Student: My target is an acyl-CoA thioesterase from Actinomycetota: MADRYRHSLRIRYGECDMQGIVFNANYLAYVDDAVDTWVRECLGHFEDYGFDFMLKKATFEWQGPATFGDTLDLDLAVDRWGSSSFDVGIEGTAAGRPLFTATIVYVSVVLKKNTPTPVPASVREALSH

My starting nanobody, numbered sequentially along the chain, is: QVQLVESGGGLVQTGDSLRLSCAASGRSISGAAMGWFRQAPGKERELVAAISPSGGNTYYADFAKGRFTISRDNAKNMLYLRMSSLKPEDTAVYYCAAIYYDTSLSPRRVEVYWGQGTQVTVSS

The predicted pose of the binder on its target:
């Protein structure tokens, strides 16, 4: 089983009474920020190579409630490589308890043009540990 | 699966108003919570405004209160953001998001879709 990149943060958004809109939107931001941090740790300023990654879709499966103030641990890995896309799998735990799993679909694009381009081999190698 | 296409961005001056539109296709948004997010270069994507599936409840970030209005037209499969009193710090790419909920209690499945964004640039 491949090791996952660990990103940790403090939960600042508990349950939201607006049918979870604000709640889920902020958790998408948490996971997208974690992926960005991970990619930059692996690749540096990857925009210098003329490509970017666009978020296409995220799916969350909630396994328990989120409590304000808990430490949220995110464990990230690429779970699927496509030709111009890849899926980052995220396991979110709070104090060791399962909180959610998520899958984010990213598309590799030509910087500024945003047209799909094959995922560079260097990116695939760097994120496949 | 839903496709979201934002439009209405552009270059405007401080104090101007602008209306962003998000056209959804492939799936009805009537069952989805919708939101507008923005991302300036080098910054995290942040929530601007959100609206419930029926349109009965809205939320605004502090910087948007009193200046921005989110609305939806479920019959046309459209989401809107009216922005007034625009400032240079509102310069960003604005993204439409659709959030679909599975009403099952456990595990609860949530699918979030993003558009490709529309650039808003506010000059001084």
């Amino acid at each position: 089983m491949a090791d996952r990149y660990r990103h940790s943060l403090r939960i600042r958004y508990g349950e939201c009474d607006m049918q979870g809109i604000v709640f889920n939107a902020n958790y998408l931001a948490y996971v997208d920020d974690a992926v960005d941090t991970w990619v930059r740790e692996c690749l540096g300023h990857f925009e210098d190579y003329g490509f970017d990654f666009m978020l296409k879709k995220a799916t969350f499966e909630w396994q328990g409630p989120a409590t304000f103030g808990d430490t949220l641990d995110l464990d990230l890995a690429v779970d699927r490589w496509g030709s111009s896309s890849f899926d980052v799998g995220i396991e979110g735990t709070a104090a060791g308890r399962p909180l959610f799993t998520a899958t984010i679909v990213y598309v590799s694009v030509v910087l500024k043009k945003n047209t799909p381009t094959p995922v560079p081999a260097s990116v695939r190698e760097a994120l496949s540990h | 699966q839903v496709q979201l296409v934002e439009s209405g961005g552009g270059l405007v001056q401080t104090g101007d108003s602008l209306r962003l539109s998000c056209a959804a296709s492939g799936r009805s948004i009537s069952g989805a919570a919708m939101g507008w997010f923005r991302q300036a270069p080098g910054k995290e994507r942040e929530l601007v405004a959100a609206i419930s599936p029926s349109g009965g409840n809205t939320y605004y970030a502090d910087f948007a209160k009193g200046r921005f209005t989110i609305s939806r037209d479920n019959a046309k499969n459209m989401l809107y953001l009216r922005m007034s009193s625009l400032k240079p710090e509102d310069t960003a790419v604005y993204y439409c998001a659709a959030i679909y909920y599975d009403t099952s209690l456990s595990p609860r499945r949530v699918e979030v879709y993003w558009g490709q964004g529309t650039q808003v640039t506010v000059s001084s």

Tutor: Every structure and outcome here is computed, and none is measured.

Student: What is your best estimate of whether Tyr59→Thr + Arg108→Tyr + Arg109→Pro + Val110→Ile strengthens, weakens or preserves binding?

Tutor: It weakens it, by this estimate, and no reliable pose emerges. In the starting template, Tyr59 in CDR2 rests on the target's Val22. In CDR3, Arg108 and Val110 form backbone hydrogen bonds with the target's Trp62 and Phe60, and Arg109 forms a salt bridge with its Glu61. Proline cannot keep that bridge and may distort the backbone pairing, though any of the mutations could contribute.

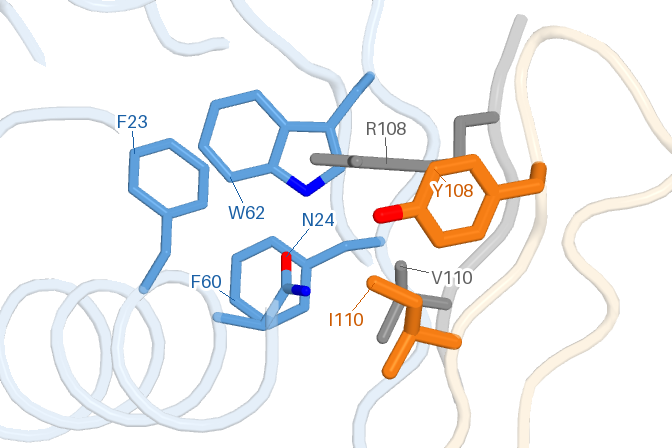
Val110→Ile and Arg108→Tyr beside target Asn24, Phe60 and Trp62, with old side chains gray, new ones orange and target residues blue. Throughout, dashed lines are the polar contacts of just the one model drawn; a bond that most other predictions lack is treated as absent in the text.

Student: Would you expect Ser52→Gly + Thr58→Met + Ile99→Thr + Arg108→Tyr to help the binder engage the target?

Tutor: No, it should hinder engagement. The template's Ser52, Thr58 and Ile99 only graze the target, around Met18, Ile21 and Ala25. Tyr108 is shared with the previous design, making it a suspect, but the placement is too uncertain to show a cause.

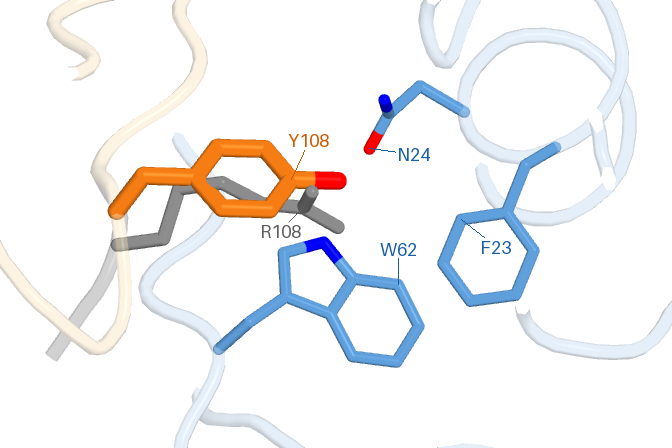
Arg108→Tyr with target Phe23, Asn24 and Trp62.

Student: Is Ala33→Arg + Ser52→Thr worth synthesizing if my goal is tighter predicted binding?

Tutor: No, it is predicted to bind worse. Ala33 in CDR1 sits against the target's Ile21, and a long, charged arginine may suit that hydrophobic neighbor poorly. This is an inference, since the variant has no dependable pose and Ser52 changes too.

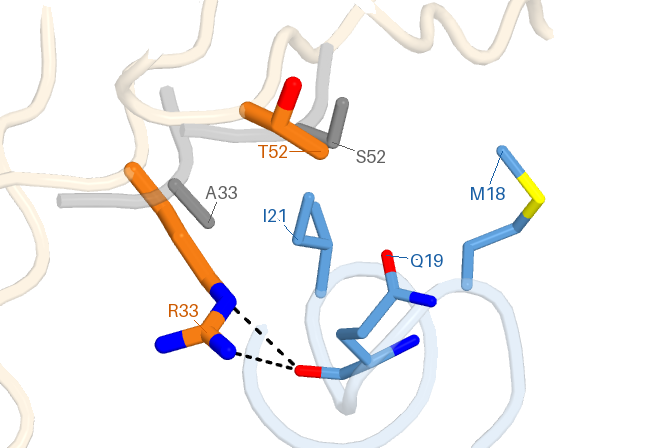
Ala33→Arg and Ser52→Thr with target Met18, Gln19 and Ile21.

Student: Does Tyr59→Phe + Tyr101→Gly + Arg109→Pro + Val112→Gln raise predicted binding?

Tutor: It doesn't; it lowers predicted binding and leaves the geometry unresolved. Glycine removes the Tyr101 side chain, which hydrogen-bonds to the target's backbone at Gln19 and Gly20. Glutamine puts a polar group where Val112 meets the target's Leu28, and proline again replaces the salt-bridging arginine. Each could plausibly cost something.

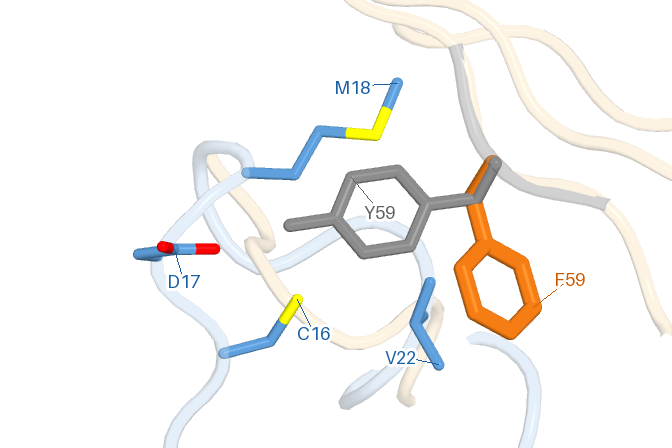
Tyr59→Phe, overlaid on the template's pose, with target Asp17, Met18 and Val22.

Student: If the template acquires Tyr101→Ile + Arg108→His, which way would predicted binding move?

Tutor: Upward, most likely, and this becomes the template. Ile101 gives up the tyrosine's hydrogen bonds and only brushes the target. His108 keeps the backbone bond to target Trp62 but loses arginine's packing there. In the framework, Leu47 gains contact with target Ala25, while Ala50 in CDR2 leaves target Ile21. These contacts don't explain the gain, but they suggest neither original side chain is essential.

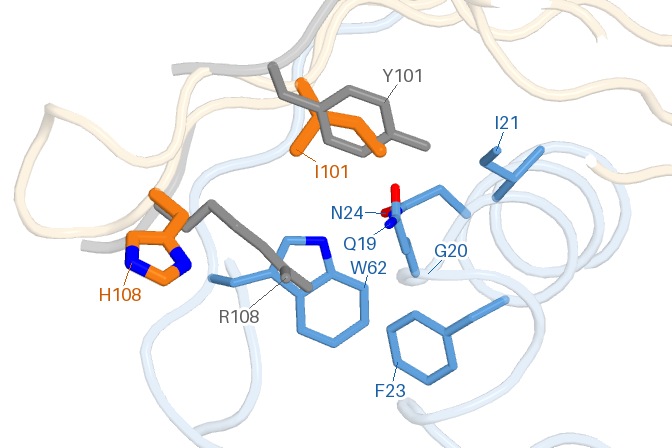
Tyr101→Ile and Arg108→His with target Gln19, Gly20, Asn24 and Trp62.

Student: By your estimate, does Pro107→Ile + Glu111→Asp strengthen, weaken or preserve binding?

Tutor: It weakens predicted binding, with no clear docking. Pro107 lies against the target's Glu61 and Trp62, and Glu111 forms a salt bridge with its Lys57. Aspartate keeps the charge but may fall short of the lysine, while losing proline may loosen the loop.

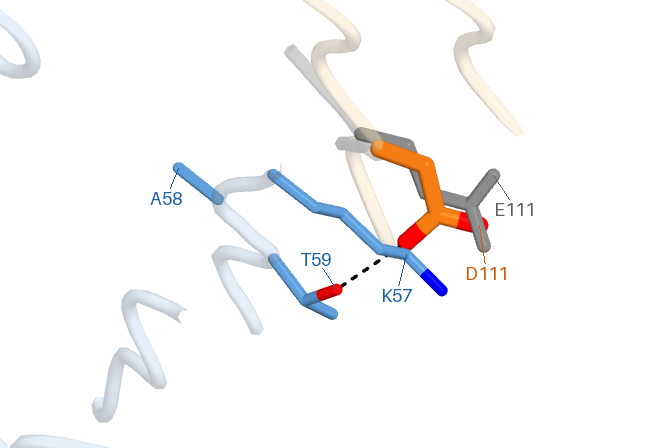
Glu111→Asp with target Lys57, Ala58 and Thr59.

Student: Should Ser52→Glu + Gly56→Asp + Asn57→Asp + Val110→Ile help engagement?

Tutor: No, it should hinder it. Three acidic residues crowd into CDR2, where Asn57 rests on the target's Met18 and Ser52 skims the same residue. That much charge may be unwelcome beside a nonpolar side chain. Without a trustworthy pose, I can't separate this from the effect of Ile110.

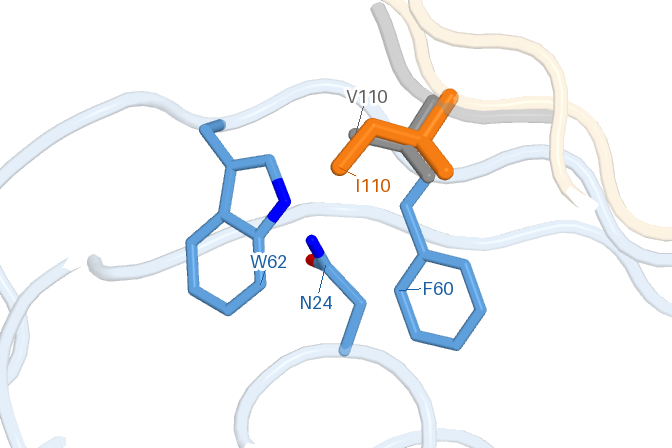
Val110→Ile with target Asn24, Phe60 and Trp62.

Student: Is Thr58→Arg + Tyr113→Arg worth making if I want a design predicted to bind more tightly?

Tutor: No, it is expected to bind far worse, and its position on the target is uncertain. Tyr113 lies along the target's Lys57, so arginine there could bring two positive charges together. Thr58 makes only a glancing contact with target Met18, though its replacement may also matter.

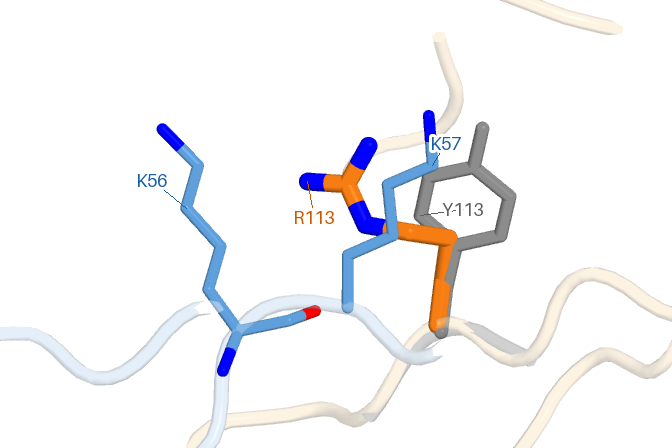
Tyr113→Arg, overlaid on the template's pose, with target Lys56 and Lys57.

Student: Tell me whether Ile51→Val + Tyr113→Glu is expected to raise binding.

Tutor: It isn't; predicted binding falls, and no pose is convincing. Glutamate might seem a natural partner for the target's Lys57, but the binder's Glu111 already fills that role. Position 113 may instead need to cover the lysine's hydrocarbon stem. Ile51 hardly reaches the target, although trimming it could affect CDR2's shape.

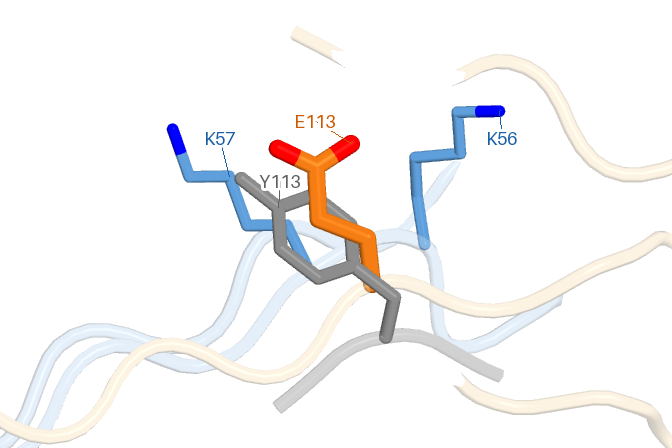
Tyr113→Glu with target Lys56 and Lys57.

Student: Suppose the template takes Ala33→Gly + Ser52→Thr + Tyr59→Met + Tyr113→Lys. Where would modelled binding go?

Tutor: Sharply downward, most likely. Glycine removes the methyl group touching target Ile21, methionine replaces the ring on target Val22, and lysine puts another positive charge by target Lys57. No firm pose confirms a culprit, but arginine, glutamate and lysine at 113 have now all accompanied predicted losses.

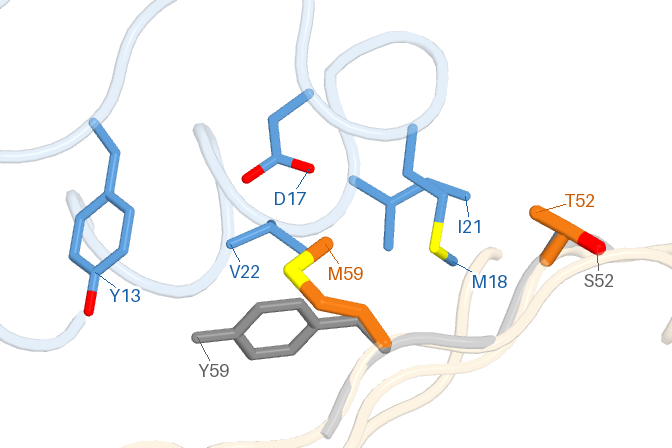
Tyr59→Met and Ser52→Thr, overlaid on the template's pose, with target Met18, Ile21 and Val22.

Student: Would you estimate that Ala33→His + Thr103→Glu + Val110→Ile + Val112→Phe strengthens, weakens or preserves binding?

Tutor: It strengthens it greatly, by this estimate, and becomes the new template. His33 keeps alanine's contact with target Ile21 and adds a hydrogen bond to target Gln19. Phe112 retains the backbone bond to target Ala58, trading valine's contact with Leu28 for packing against the target's Asn24, Ala58 and Phe60. Ile110 keeps valine's contacts, and Glu103 has no steady partner. Elsewhere, the binder's Ile99, Pro107 and Arg109 gain packing, while Glu111 loses some.

The two new rings may fill the interface better, but neither is tested alone. Ile110 also appeared in two designs predicted to be weaker, which shows how hard it is to judge a mutation within a group.

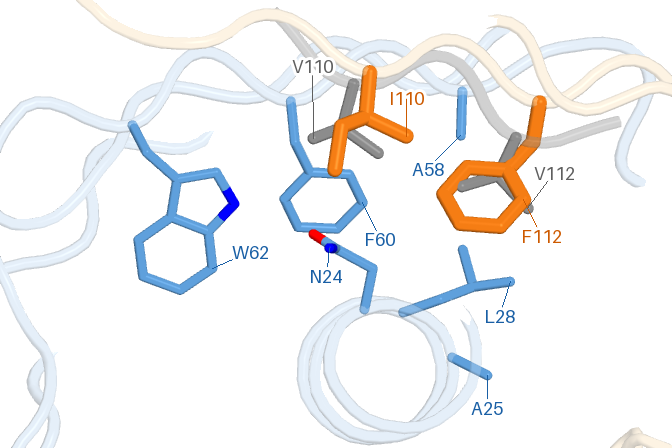
Val112→Phe and Val110→Ile with target Asn24, Leu28, Ala58 and Phe60.

Student: Do you expect Ile101→Arg + Ile110→Val + Phe112→Leu + Tyr113→Arg to help engagement?

Tutor: No, it should hinder it severely, and the complex is poorly defined. Ile101 now rests on the target's Ile21, an awkward neighbor for a charge. Valine and leucine shrink the side chains against target Asn24, and arginine again faces target Lys57. Reduced packing and repulsion could both contribute.

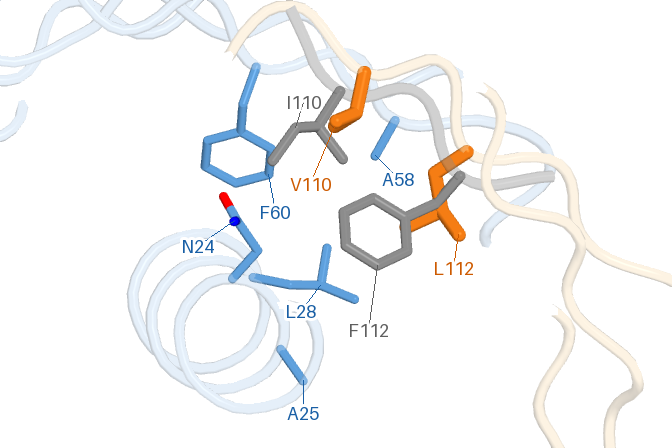
Phe112→Leu and Ile110→Val, overlaid on the template's pose, with target Asn24, Ala58 and Phe60.

Student: For tighter predicted binding, is Arg109→Lys + Ile110→Met worth synthesizing?

Tutor: No, it is expected to bind much worse, with no settled pose. Arg109 lies across the target's Thr59 and Glu61, and lysine keeps its charge but lacks its flat, multi-pronged tip. Methionine also lacks the beta branching of valine and isoleucine, which may help hold position 110 extended against target Phe60.

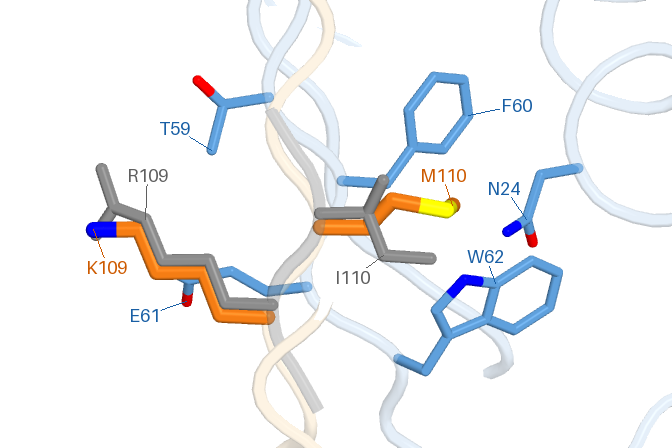
Ile110→Met and Arg109→Lys with target Asn24, Thr59, Phe60 and Glu61.

Student: Say whether His108→Gly + Tyr113→Ile raises computed binding.

Tutor: It does, by a large predicted margin, and both mutations join the template. Gly108 keeps the backbone bond to target Trp62, which needs no side chain. Ile113 loses the hydrogen bond that tyrosine makes to target Lys57 but still leans on that residue. The binder's Glu111 regains packing on Lys57 and swaps packing on target Thr59 for a hydrogen bond, while Trp114 gains a backbone hydrogen bond to target Lys56. Isoleucine favors strands, so it may improve the pairing, though glycine could share the credit.

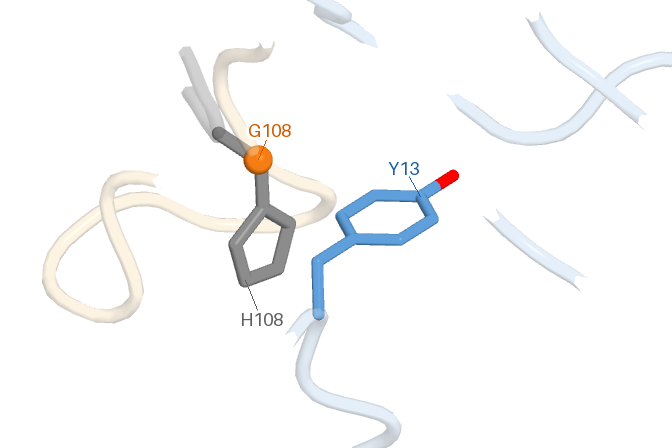
His108→Gly with target Tyr13.

Student: If the template gains Ser54→Ala + Arg109→Gly, which direction would you expect binding to move?

Tutor: Far downward, most likely. The binder's position 54 has no lasting target contact before or after. Gly109 loses the salt bridge to target Glu61 and the packing on it and Thr59, and merely grazes Phe60. The damage spreads: Pro107 leaves target Trp62 and Gln63, and Gly108 loses its backbone bond. Arg109 therefore seems to anchor this end of the loop, consistent with the proline and lysine designs.

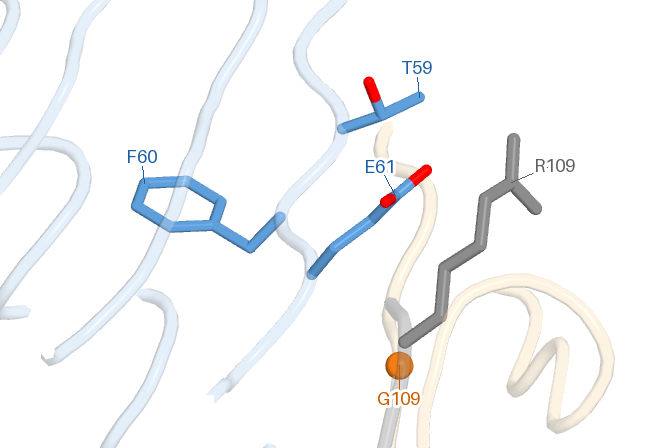
Arg109→Gly with target Thr59, Phe60 and Glu61.

Student: What is your estimate for Ser52→Thr + Phe112→Met: stronger, weaker or unchanged binding?

Tutor: Weaker, by this estimate. Thr52 presses more closely on target Met18, and His33 regains a hydrogen bond to target Gln19. Met112 keeps the backbone bond to target Ala58 but packs against Phe60 instead of Asn24. Glu111 loses its bond to target Thr59, and Glu44 its contact with target Asp33. A flexible chain may fill the space less well than a ring, but Thr52 has appeared only in designs predicted to be weaker, so the cause is unresolved.

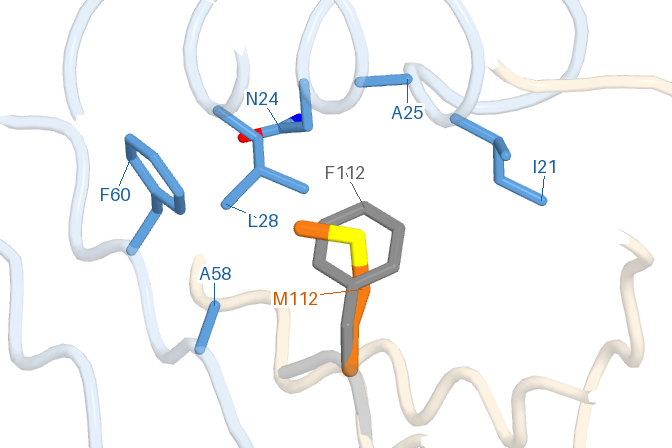
Phe112→Met with target Asn24, Leu28, Ala58 and Phe60.

Student: Which design comes out best overall?

Tutor: The one carrying Ala33→His + Tyr101→Ile + Thr103→Glu + Arg108→Gly + Val110→Ile + Val112→Phe + Tyr113→Ile. It is predicted to bind far better than the start, with a confidently modelled interface: QVQLVESGGGLVQTGDSLRLSCAASGRSISGAHMGWFRQAPGKERELVAAISPSGGNTYYADFAKGRFTISRDNAKNMLYLRMSSLKPEDTAVYYCAAIYIDESLSPGRIEFIWGQGTQVTVSS

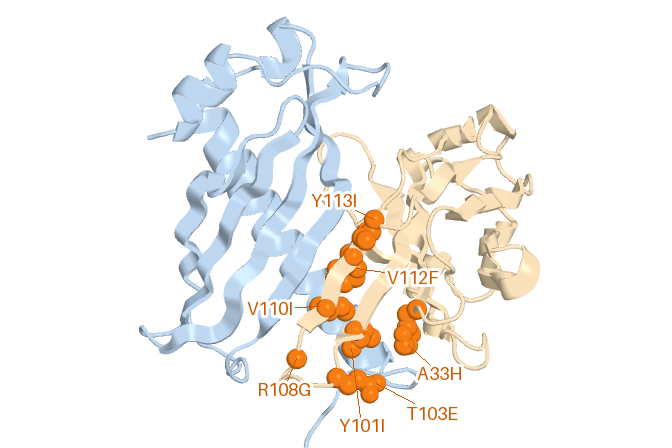
The whole final complex, with the target pale blue, the binder pale orange and side chains that differ from the start as orange spheres.

Student: So what does this target want from a binder?

Tutor: The predictions favor a CDR3 that runs along the target's strand, with the binder's Gly108, Ile110, Phe112 and Trp114 making backbone bonds to the target's Trp62, Phe60, Ala58 and Lys56. Position 108 needs no side chain, 110 suits a beta-branched one, and 112 does best with an aromatic ring near target Asn24. Between them, Arg109 and Glu111 complement the target's Glu61 and Lys57, while an uncharged isoleucine at 113 covers that lysine.

They also favor covering the target's Met18, Ile21, Val22 and Ala25 with rings and nonpolar side chains: the binder's His33, Phe37, Leu47, Tyr59, Ile99 and Ile101.

They argue against replacing Arg109, shortening Glu111, charging position 113 or loading CDR2 with acids. Because every mutation came with others, these preferences are inferences from combinations.